The target is alpha-ribazole phosphatase from Ohtaekwangia.

Target sequence: MEIYVIRHTTPDVAKGVCYGHSDIPVTHAFEEEVRSILSKIPQHIQIIYTSPLERCARLAAAIAAQSNVHIITDDRLKELNFGDWEMQRWDTIEQTALMRWMDNYEEECCPNGESYLQLVSRVKNFLEAIATSDHQTIAVVTHGGVIKSMKALIDKISLKDAMAYQSAYGEIIRFQV

Starting antibody Fv, with the heavy and light chains each numbered sequentially: VH: QVQLVQSGAEVKKPGSSVKVSCKASGGTLSNSLISWVRQAPGQGLEWMGWIIPNSGVTNYAQKFQGRVIITADESSNTAYMELNSLKSEDTAVYYCAKRGLFDFDDNEPVPSFENIIWGQGTMVTVSS VL: DIVLTQTPLSLPVSLGDQASISCRSSQSLLYGFGNDYLHWYLQKPGQSPKLLIYKASNRASGVPDRFSGSGSGTDFTLKISRVEAEDLGVYFCSQSRGLRSITFGAGTKLELK

A model of the two together, with the target as the first chain:
């Protein structure tokens, strides 16, 4: 099975603002970014899975229209839930809590949010669910943290090593599973 | 441009204490980490501890635990380092250094180092 | 505590030479989201330290491109492609992994032959 994972387009949010589950709109450059992504999408995609968040769902709709394939929305593909930190500037978050989380973000939850192990767990569950599919080539439109989780799970590397991977907005990553 | 201006040189007797000040001008101590580092004559750099002024959280090097007190006053934009029970081996230049707490890289907090600023240093001489 | 070992401790050069300084850490300096928290400073006589390289390989603002940092994990290198007179002084590596303790290497004196 081939999995083409696409990171959403540039979100319309100020630099230094924390967001994950927050539904951030796309920028005015969305159509230009989409055209670039569409020129790189493989012709043989059979189905699209997408995060429900607008920055992913709008991109997925554009890919589906070009490829004439169905979209399945899946909540397991959402970015990390930063909980109470959502929509705050990182430099205004209480520093002791932020430092504790930075030391152990795998197990420490953001207040009323998720840890990265919880994110990896729901991404693992998603990958297990699609492994029983008859489709040979699928697309997944999602977020940076989910891509890092997929790298850890599929490439069988530690989550800590996977966190070093930096994807660009609109980047397409191919996995062979 | 932000500068760190430290208090003047001091001569102290063994067993006494010294309190060195570090004032930010042209900027603020907010959202920063303030370190204190000393250098004995002809020697390398030795970290003493740091403070996060916003929260008052401190961390001291094991060697100085129990003798050093680092404080900050955001209203005066000044950090302080007090070293107690002075000995002749405490003769050194004492520096404060400021850096930001976090930069941001693709919606991830990253400890900031790009714009670290050092004070001019304060000579403290401990002699009988 | 994380110990940093610099080599050499003294590096005599002629102007225009290449120079290379090593820093080895007792523990991996990888932290957070894929960064190595190893930094390089230059201290000229009678002056405060000046940041040259942060997070292993990033040049600080205003630092000439003849300075480069490399390495990861436990082994790091500072290189000067062509030494100039203004580069003379003592070079320190420093670590700040995990926003806990900060430590310095013993220093490397870059001096004329």
């Amino acid at each position: 099975m081939e999995i083409y994972v696409i990171r959403h387009t540039t979100p319309d949010v100020a630099k230094g603002v924390c967001y994950g589950h927050s539904d951030i709109p796309v920028t005015h450059a969305f159509e230009e970014e989409v055209r670039s992504i569409l020129s790189k999408i493989p012709q043989h995609i059979q189905i699209i899975y997408t995060s429900p968040l607008e920055r992913c769902a709008r991109l997925a709709a554009a890919i589906a229209a070009q490829s004439n394939v169905h979209i399945i929305t899946d909540d397991r593909l959402k970015e990390l839930n930063f909980g109470d930190w959502e929509m705050q500037r990182w430099d205004t978050i209480e520093q002791t809590a932020l430092m504790r989380w930075m030391d152990n973000y795998e197990e420490e939850c953001c207040p009323n949010g998720e840890s990265y192990l919880q994110l990896v767990s729901r991404v693992k569950n998603f990958l297990e669910a699609i492994a029983t599919s008859d489709h040979q080539t699928i697309a997944v439109v999602t977020h940076g943290g989910v891509i890092k989780s997929m790298k850890a799970l599929i490439d069988k590397i530690s989550l800590k090593d996977a966190m070093a991977y930096q994807s660009a907005y609109g980047e397409i990553i191919r996995f062979q599973v | 441009q932000v500068q760190l201006v430290q208090s003047g040189a001091e001569v102290k007797k063994p067993g006494s204490s010294v309190k060195v000040s570090c004032k930010a001008s042209g900027g603020t101590l907010s959202n920063s980490l303030i370190s204190w580092v000393r250098q004995a004559p002809g020697q390398g750099l030795e970290w003493m501890g740091w403070i996060i002024p916003n929260s008052g959280v401190t961390n001291y090097a094991q060697k100085f635990q129990g003798r050093v007190i680092i404080t900050a006053d955001e209203s005066s934009n000044t950090a302080y380092m007090e070293l107690n029970s002075l000995k002749s081996e405490d003769t050194a230049v004492y520096y404060c250094a400021k850096r930001g707490l976090f930069d941001f890289d693709d919606n991830e907090p990253v400890p900031s180092f790009e714009n670290i600023i050092w004070g001019q240093g304060t000579m403290v001489t401990v002699s009988s | 505590d994380i110990v940093l070992t610099q080599t050499p401790l003294s590096l005599p050069v002629s102007l225009g030479d290449q120079a290379s300084i090593s820093c080895r850490s007792s523990q991996s300096l990888l932290y957070g989201f894929g960064n190595d928290y190893l930094h390089w400073y230059l201290q000229k006589p009678g002056q405060s330290p000046k940041l040259l390289i942060y997070k292993a390989s990033n040049r600080a603002s205003g630092v000439p491109d003849r300075f480069s940092g490399s390495g990861s994990g436990t082994d790091f290198t500072l290189k000067i492609s062509r030494v100039e007179a203004e580069d003379l002084g003592v070079y320190f590596c420093s670590q700040s992994r995990g926003l806990r303790s900060i430590t310095f290497g013993a220093g490397t004196k870059l001096e004329l032959k």

All structures and binding effects here are computed rather than measured, and it would take experiments to confirm them.

The first design makes the substitution heavy D105E in CDR-H3, where Asp105 has no stable contact with the target. The result likely binds on par with the template, the best design so far and for now the starting antibody. Glu105 finds no partner either, although heavy Phe102 picks up a contact with target Gln95. Lengthening an unpaired acidic side chain probably changes little, and the template stays.

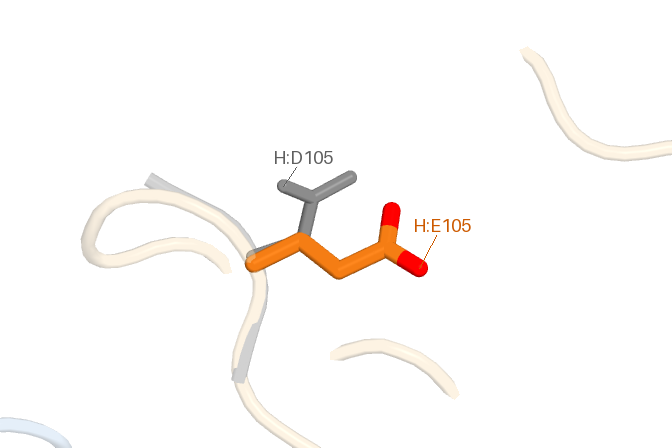
Heavy D105E, with the old side chain in gray and the new one in orange; target residues, otherwise blue, are too distant to be drawn. Only one of the repeated predictions is pictured each time, with dashes for its possible hydrogen bonds; the description keeps to bonds found in a majority of the models.

Next comes heavy N107Y/light G34Y. Heavy Asn107, in CDR-H3, rests against target Tyr19 and hydrogen-bonds to its backbone, while light Gly34, in CDR-L1, grazes target Ala164. Versus the template, the pair is predicted to bind worse. The complex cannot be modelled reliably, so the new contacts are unknown. Two large rings may be hard to fit where smaller residues sat, but either substitution could be responsible.

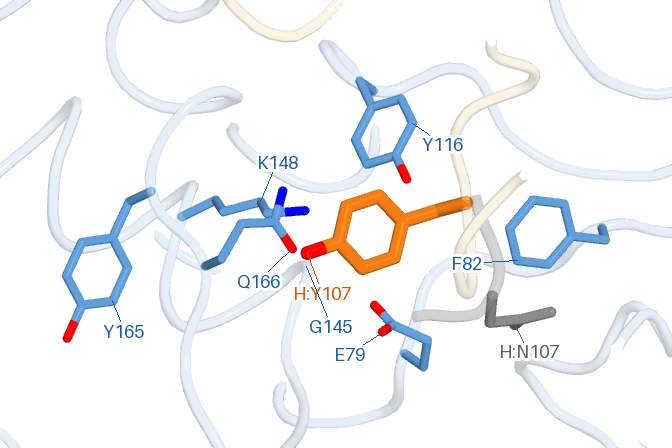
Heavy N107Y laid onto the template's pose, with target residues including Phe82, Tyr116, Lys148 and Gln166.

Light Y31R changes a CDR-L1 tyrosine that lies against target Met102 and Asp103, hydrogen-bonding to both backbones and to the aspartate side chain. It would seem that Y31R leaves predicted affinity lower. No trustworthy pose emerges to explain why. Arginine could in principle pair with the aspartate, but it may be a poor stand-in for a ring that both covers this helical surface and bonds to it.

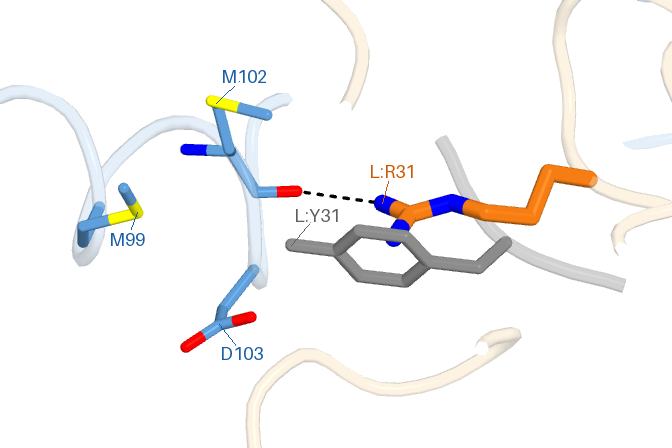
Light Y31R beside target Met99, Met102 and Asp103.

Heavy N54S/F104Y alters two loops. Asn54 in CDR-H2 only brushes target Gln95, and Phe104 in CDR-H3 sits against target Gly16, Trp90 and Asp91. This design is expected to bind about as well as the template, which is kept. Ser54 has no lasting contact, and Tyr104 retains Gly16 and Trp90. Elsewhere, heavy Phe102 trades target Met102 for Gln95 and Met99, while heavy Trp50 loses Met99 and heavy Ile52 loses Gln95. The gains and losses may simply cancel.

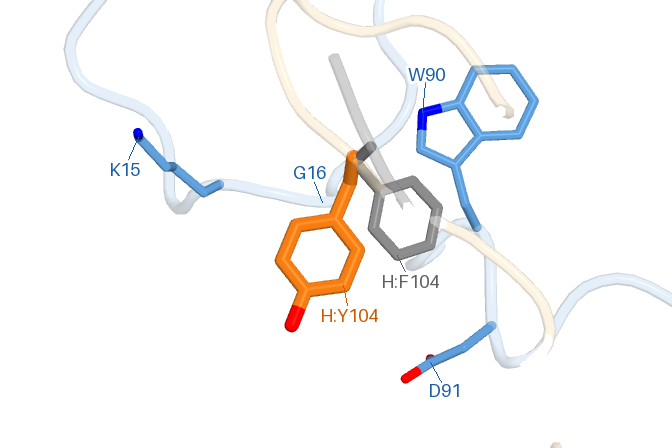
Heavy F104Y with target Lys15, Gly16, Trp90 and Asp91.

Heavy N107E/light G34N returns to the asparagine that bonds to the backbone of target Tyr19 and the glycine next to target Ala164. Compared with the template, it binds worse in the prediction. Its placement on the target is uncertain, leaving only chemistry as a guide. Glutamate adds a charge and lacks asparagine's side-chain hydrogen-bond donor, while replacing glycine adds bulk and restricts the backbone. Either could matter.

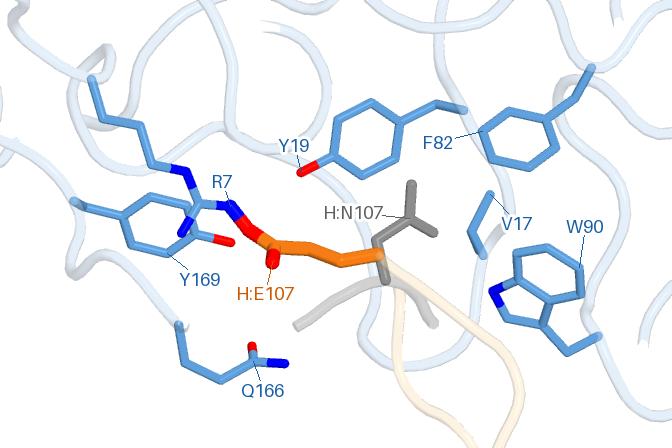
Heavy N107E among target residues including Arg7, Tyr19, Trp90 and Gln166.

Light Y31N puts a small amide in place of the ring that contacts target Met102 and Asp103. Computed affinity appears to end up lower, and there is no dependable structure to inspect. Asparagine and arginine can both form hydrogen bonds, so their shared result suggests that polarity is insufficient here and that tyrosine's shape counts too.

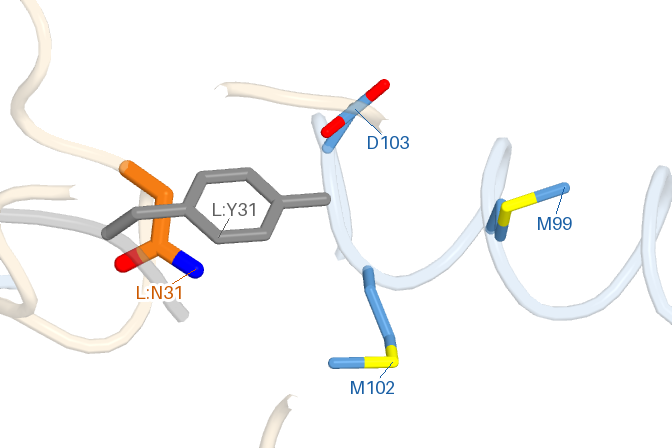
Light Y31N near target Met99, Met102 and Asp103.

Light F33M/R100L changes two kinds of contact. Phe33 in CDR-L1 nestles among target Trp101, Met102, Tyr105, Tyr116 and Met163, and Arg100 in CDR-L3 forms a salt bridge with target Asp103. The predicted binding is far looser than the template's. No reliable pose is available. Flexible methionine may fill the aromatic pocket less well than a ring, and leucine cannot make a salt bridge, but the two costs cannot be separated.

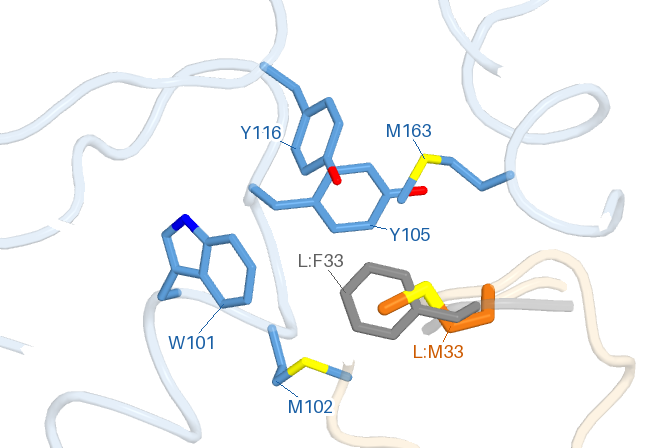
Light F33M with target Trp101, Met102, Tyr105, Tyr116 and Met163.

Heavy F104Y/V110H stays within CDR-H3, where Phe104 touches target Gly16, Trp90 and Asp91 and Val110 has no persistent target contact. Versus the template, this design is predicted to bind far better, and it becomes the new template. Tyr104 lies against Trp90 and Asp91, while His110 has no steady partner on the target. Heavy Phe102 gains target Met99, and heavy Ile52 loses target Gln95.

These small shifts do not explain so large a gain. F104Y made no clear difference alongside N54S, which hints that His110 matters, perhaps by shaping the loop. Neither substitution is tested alone, however, so the credit belongs to the pair.

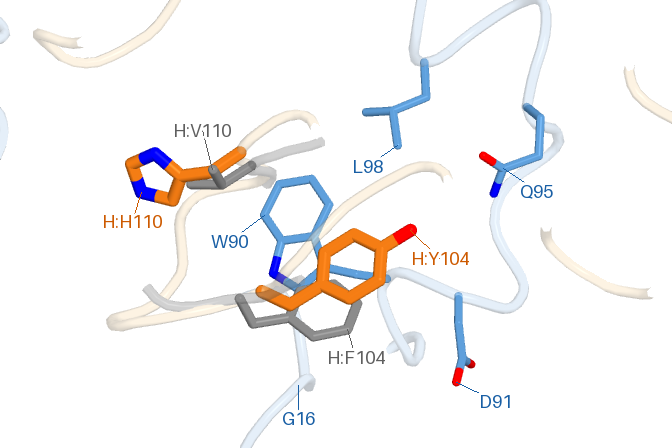
Heavy F104Y/V110H with target Gly16, Trp90, Asp91, Gln95 and Leu98.

Heavy L101I moves the branch point of a CDR-H3 side chain that leans on target Gln95. It would seem that L101I leaves modelled affinity where it was, so it is not carried forward. Ile101 still meets Gln95, and heavy Val57 gains a contact with target Thr96. An aliphatic residue of the same size can apparently do the same job.

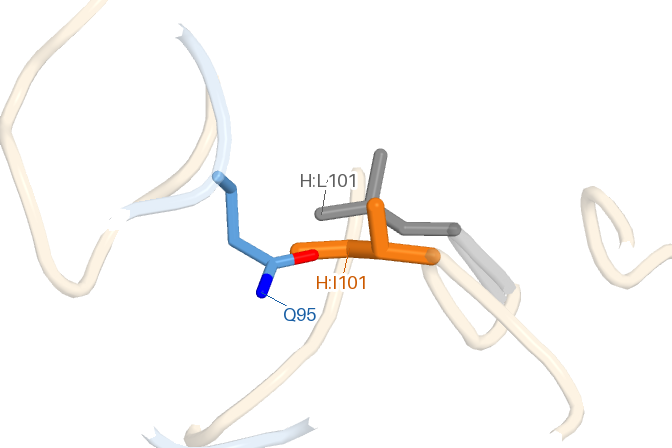
Heavy L101I next to target Gln95.

Heavy L101F/Y104F enlarges the leucine beside target Gln95 and removes the hydroxyl from the tyrosine on target Trp90 and Asp91. Binding is expected to be looser than the template's. Phe101 still reaches Gln95, but Phe104 now rests on target Gly16 instead of its former partners, and heavy Ile52 loses target Met99. The added bulk, the missing hydroxyl or both may change how CDR-H3 settles.

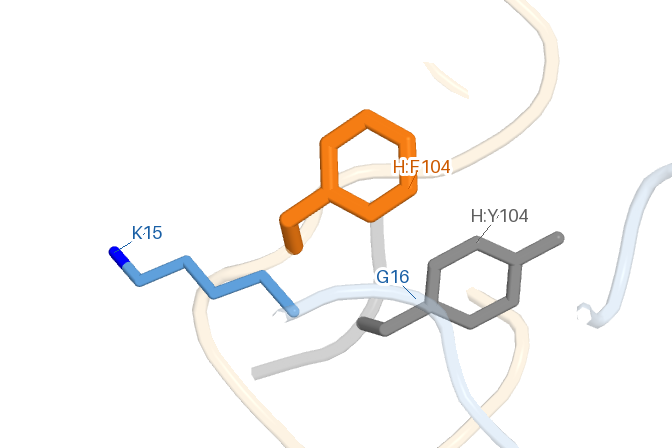
Heavy Y104F with target Lys15 and Gly16, the old binder laid onto the new pose.

Heavy P111Y replaces a CDR-H3 proline that only just reaches target Met102. Against the template, it is predicted to bind better, and it joins F104Y/V110H in the new template. Tyr111 presses against both Met99 and Met102 of the target, though heavy Asp106 loses a hydrogen bond to target Tyr169 and light Leu99 loses touch with target Met99. Aromatic rings pair well with methionine, and covering this hydrophobic side of the helix plausibly outweighs those losses.

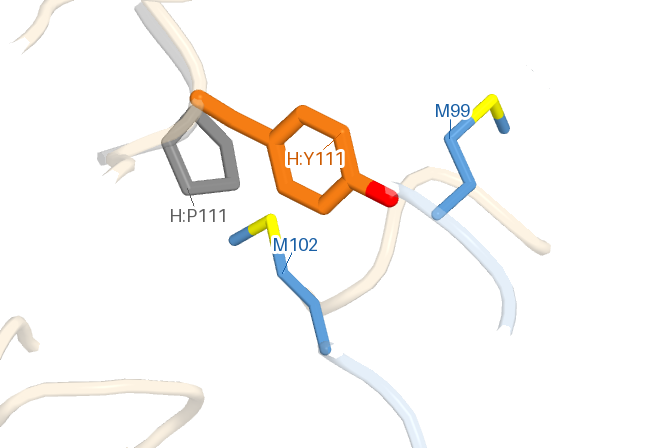
Heavy P111Y beside target Met99 and Met102.

Heavy L101N swaps the leucine against target Gln95 for a polar residue of similar size. This appears to leave predicted affinity far lower. Asn101 contacts target Asp91 instead, and heavy Asn31 gains hydrogen bonds to the backbone of target Asp91 and Ile93. Heavy Ile52 moves onto Gln95, and both it and heavy Phe102 lose target Met99. The new polar contacts probably fail to repay the lost hydrophobic packing.

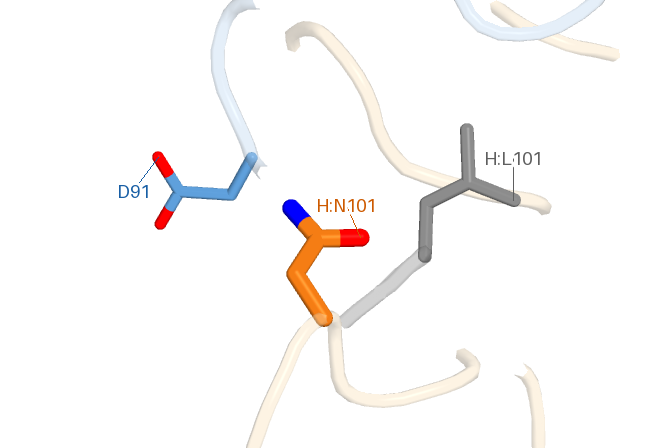
Heavy L101N with target Asp91, the old binder laid onto the new pose.

Heavy L101I/D106E changes the leucine on target Gln95 together with the CDR-H3 aspartate that forms a salt bridge to target Arg7. The design is computed to bind more loosely than the template. Ile101 now only skims Gln95, and Glu106 holds no stable contact. Heavy Phe102 loses target Met102 and heavy Asn107 loses a hydrogen bond to target Trp90, although light Leu99 regains target Met99. Since L101I alone was neutral on an earlier template, suspicion falls on glutamate, which has the same charge but may be too long for this salt bridge.

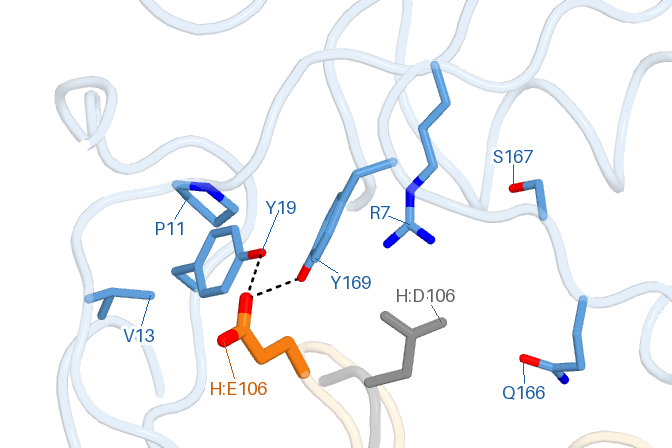
Heavy D106E with target residues including Arg7, Tyr19, Gln166 and Tyr169.

Heavy D106P/light G32K replaces the same partner of target Arg7, plus a CDR-L1 glycine whose backbone hydrogen-bonds to target Tyr105. Versus the template, predicted binding is far worse. The pose is too uncertain to read. Proline removes the charge and constrains its loop, while lysine puts a long side chain where there was none, so both are plausible causes.

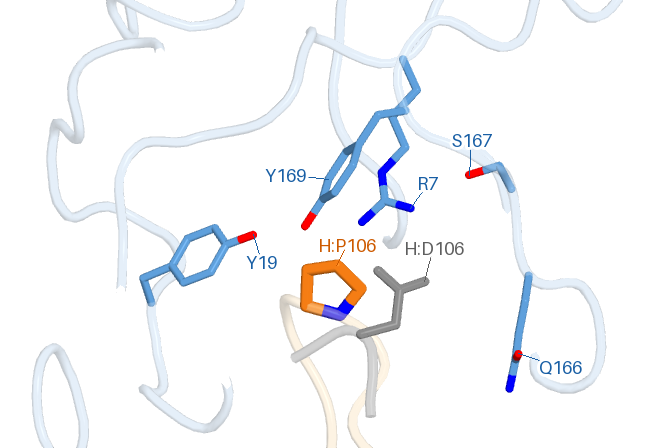
Heavy D106P with target Arg7, Tyr19, Gln166, Ser167 and Tyr169.

Light Y31R now appears on the current template, where Tyr31 covers target Met102 and Asp103 and hydrogen-bonds to the latter's backbone and side chain. It would seem to leave computed affinity much lower. Arg31 does form a salt bridge with Asp103, but the ring's packing is gone. The heavy chain shifts too: Ile52 and Phe102 leave target Met99 and pick up Gln95 and Trp90 respectively, Leu101 loses Gln95, and Tyr104 reaches target Lys15. A charge pair apparently cannot replace the tyrosine's fit.

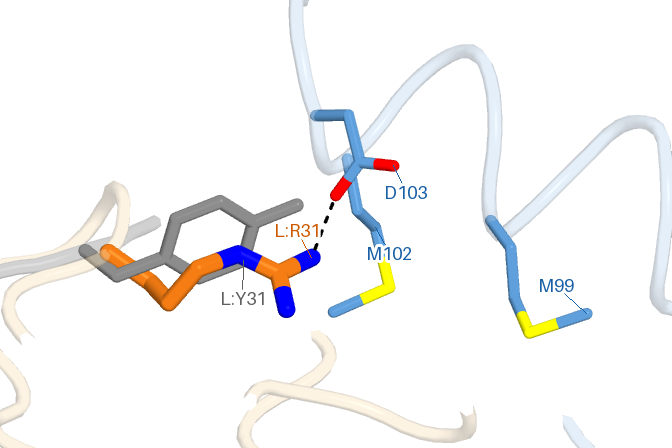
Light Y31R with target Met99, Met102 and Asp103.

Heavy Y111R exchanges the ring on target Met99 and Met102 for a long, charged side chain. The binder is predicted to be far looser than the template. Arg111 hydrogen-bonds to target Gln95 and leaves both methionines. In the heavy chain, Phe102 loses target Met99, Tyr104 trades target Asp91 for Gly16, and Asn107 loses its bond to target Trp90, though Trp50 gains Met99. Together with P111Y, this suggests that the position's value lies in covering the methionines.

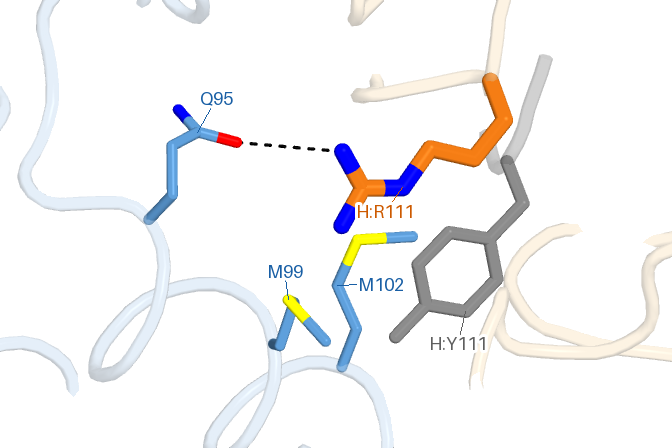
Heavy Y111R beside target Gln95, Met99 and Met102.

Heavy L101I/light G34V alters the leucine against target Gln95 and the glycine that lightly touches target Met163 and Ala164. Relative to the template, it is expected to bind far worse. Ile101 keeps Gln95, and Val34 makes fuller contact with Met163 and Ala164. Heavy Trp50 and light Leu99 gain target Met99, and heavy Val57 gains target Thr96, but light Phe33 loses target Tyr116. Given the earlier neutral result for L101I, valine is the likelier cause, perhaps straining CDR-L1 and easing Phe33 out of position despite the added contacts.

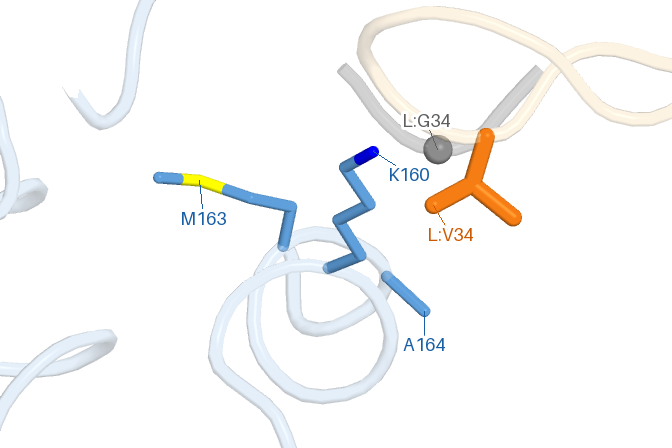
Light G34V with target Lys160, Met163 and Ala164.

The best design overall carries heavy F104Y/V110H/P111Y with an unchanged light chain. It is predicted to bind far better than the starting antibody, and its interface is modelled with confidence.

Final sequence: VH: QVQLVQSGAEVKKPGSSVKVSCKASGGTLSNSLISWVRQAPGQGLEWMGWIIPNSGVTNYAQKFQGRVIITADESSNTAYMELNSLKSEDTAVYYCAKRGLFDYDDNEPHYSFENIIWGQGTMVTVSS VL: DIVLTQTPLSLPVSLGDQASISCRSSQSLLYGFGNDYLHWYLQKPGQSPKLLIYKASNRASGVPDRFSGSGSGTDFTLKISRVEAEDLGVYFCSQSRGLRSITFGAGTKLELK

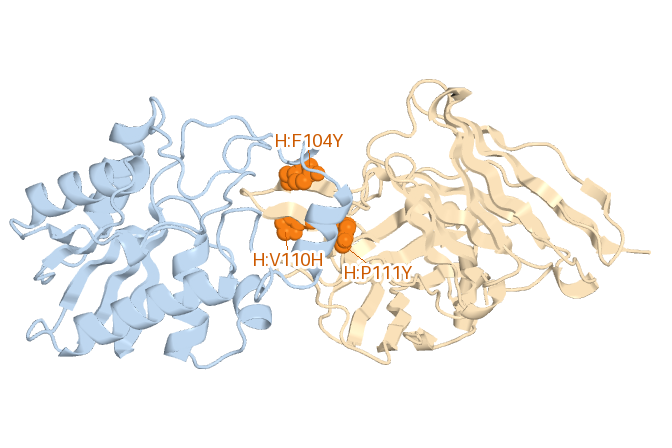
The whole final complex, with the target in pale blue, the binder in pale orange and the side chains of heavy F104Y/V110H/P111Y as orange spheres.

For this target, the predictions favor hydrophobic and aromatic cover along the helical surface from Trp90 to Asp103. Heavy Phe102, Pro109 and Tyr111 gather around target Leu98, Met99 and Met102, while heavy position 101 suits an aliphatic residue such as leucine against Gln95. Heavy Tyr104, which lies on target Trp90 and bonds to its backbone in the final model, is favored together with heavy His110. The light chain contributes Tyr31 over target Met102 and Asp103, and Phe33 in the pocket of Trp101, Tyr105, Tyr116 and Met163.

Around that core, the favored designs keep their polar pairings: heavy Asp106 with target Arg7, heavy Asn107 with the target Tyr19 backbone, light Arg100 with target Asp103, and heavy Glu108, which was never varied, with target Lys148 and Gln166. They also keep glycine at light 32 and 34, although the evidence on these glycines and on the varied polar residues comes only from paired substitutions. The predictions argue against trading the rings at light 31 or heavy 111 for arginine, or putting asparagine at light 31 or heavy 101, even where a new salt bridge or hydrogen bond is on offer.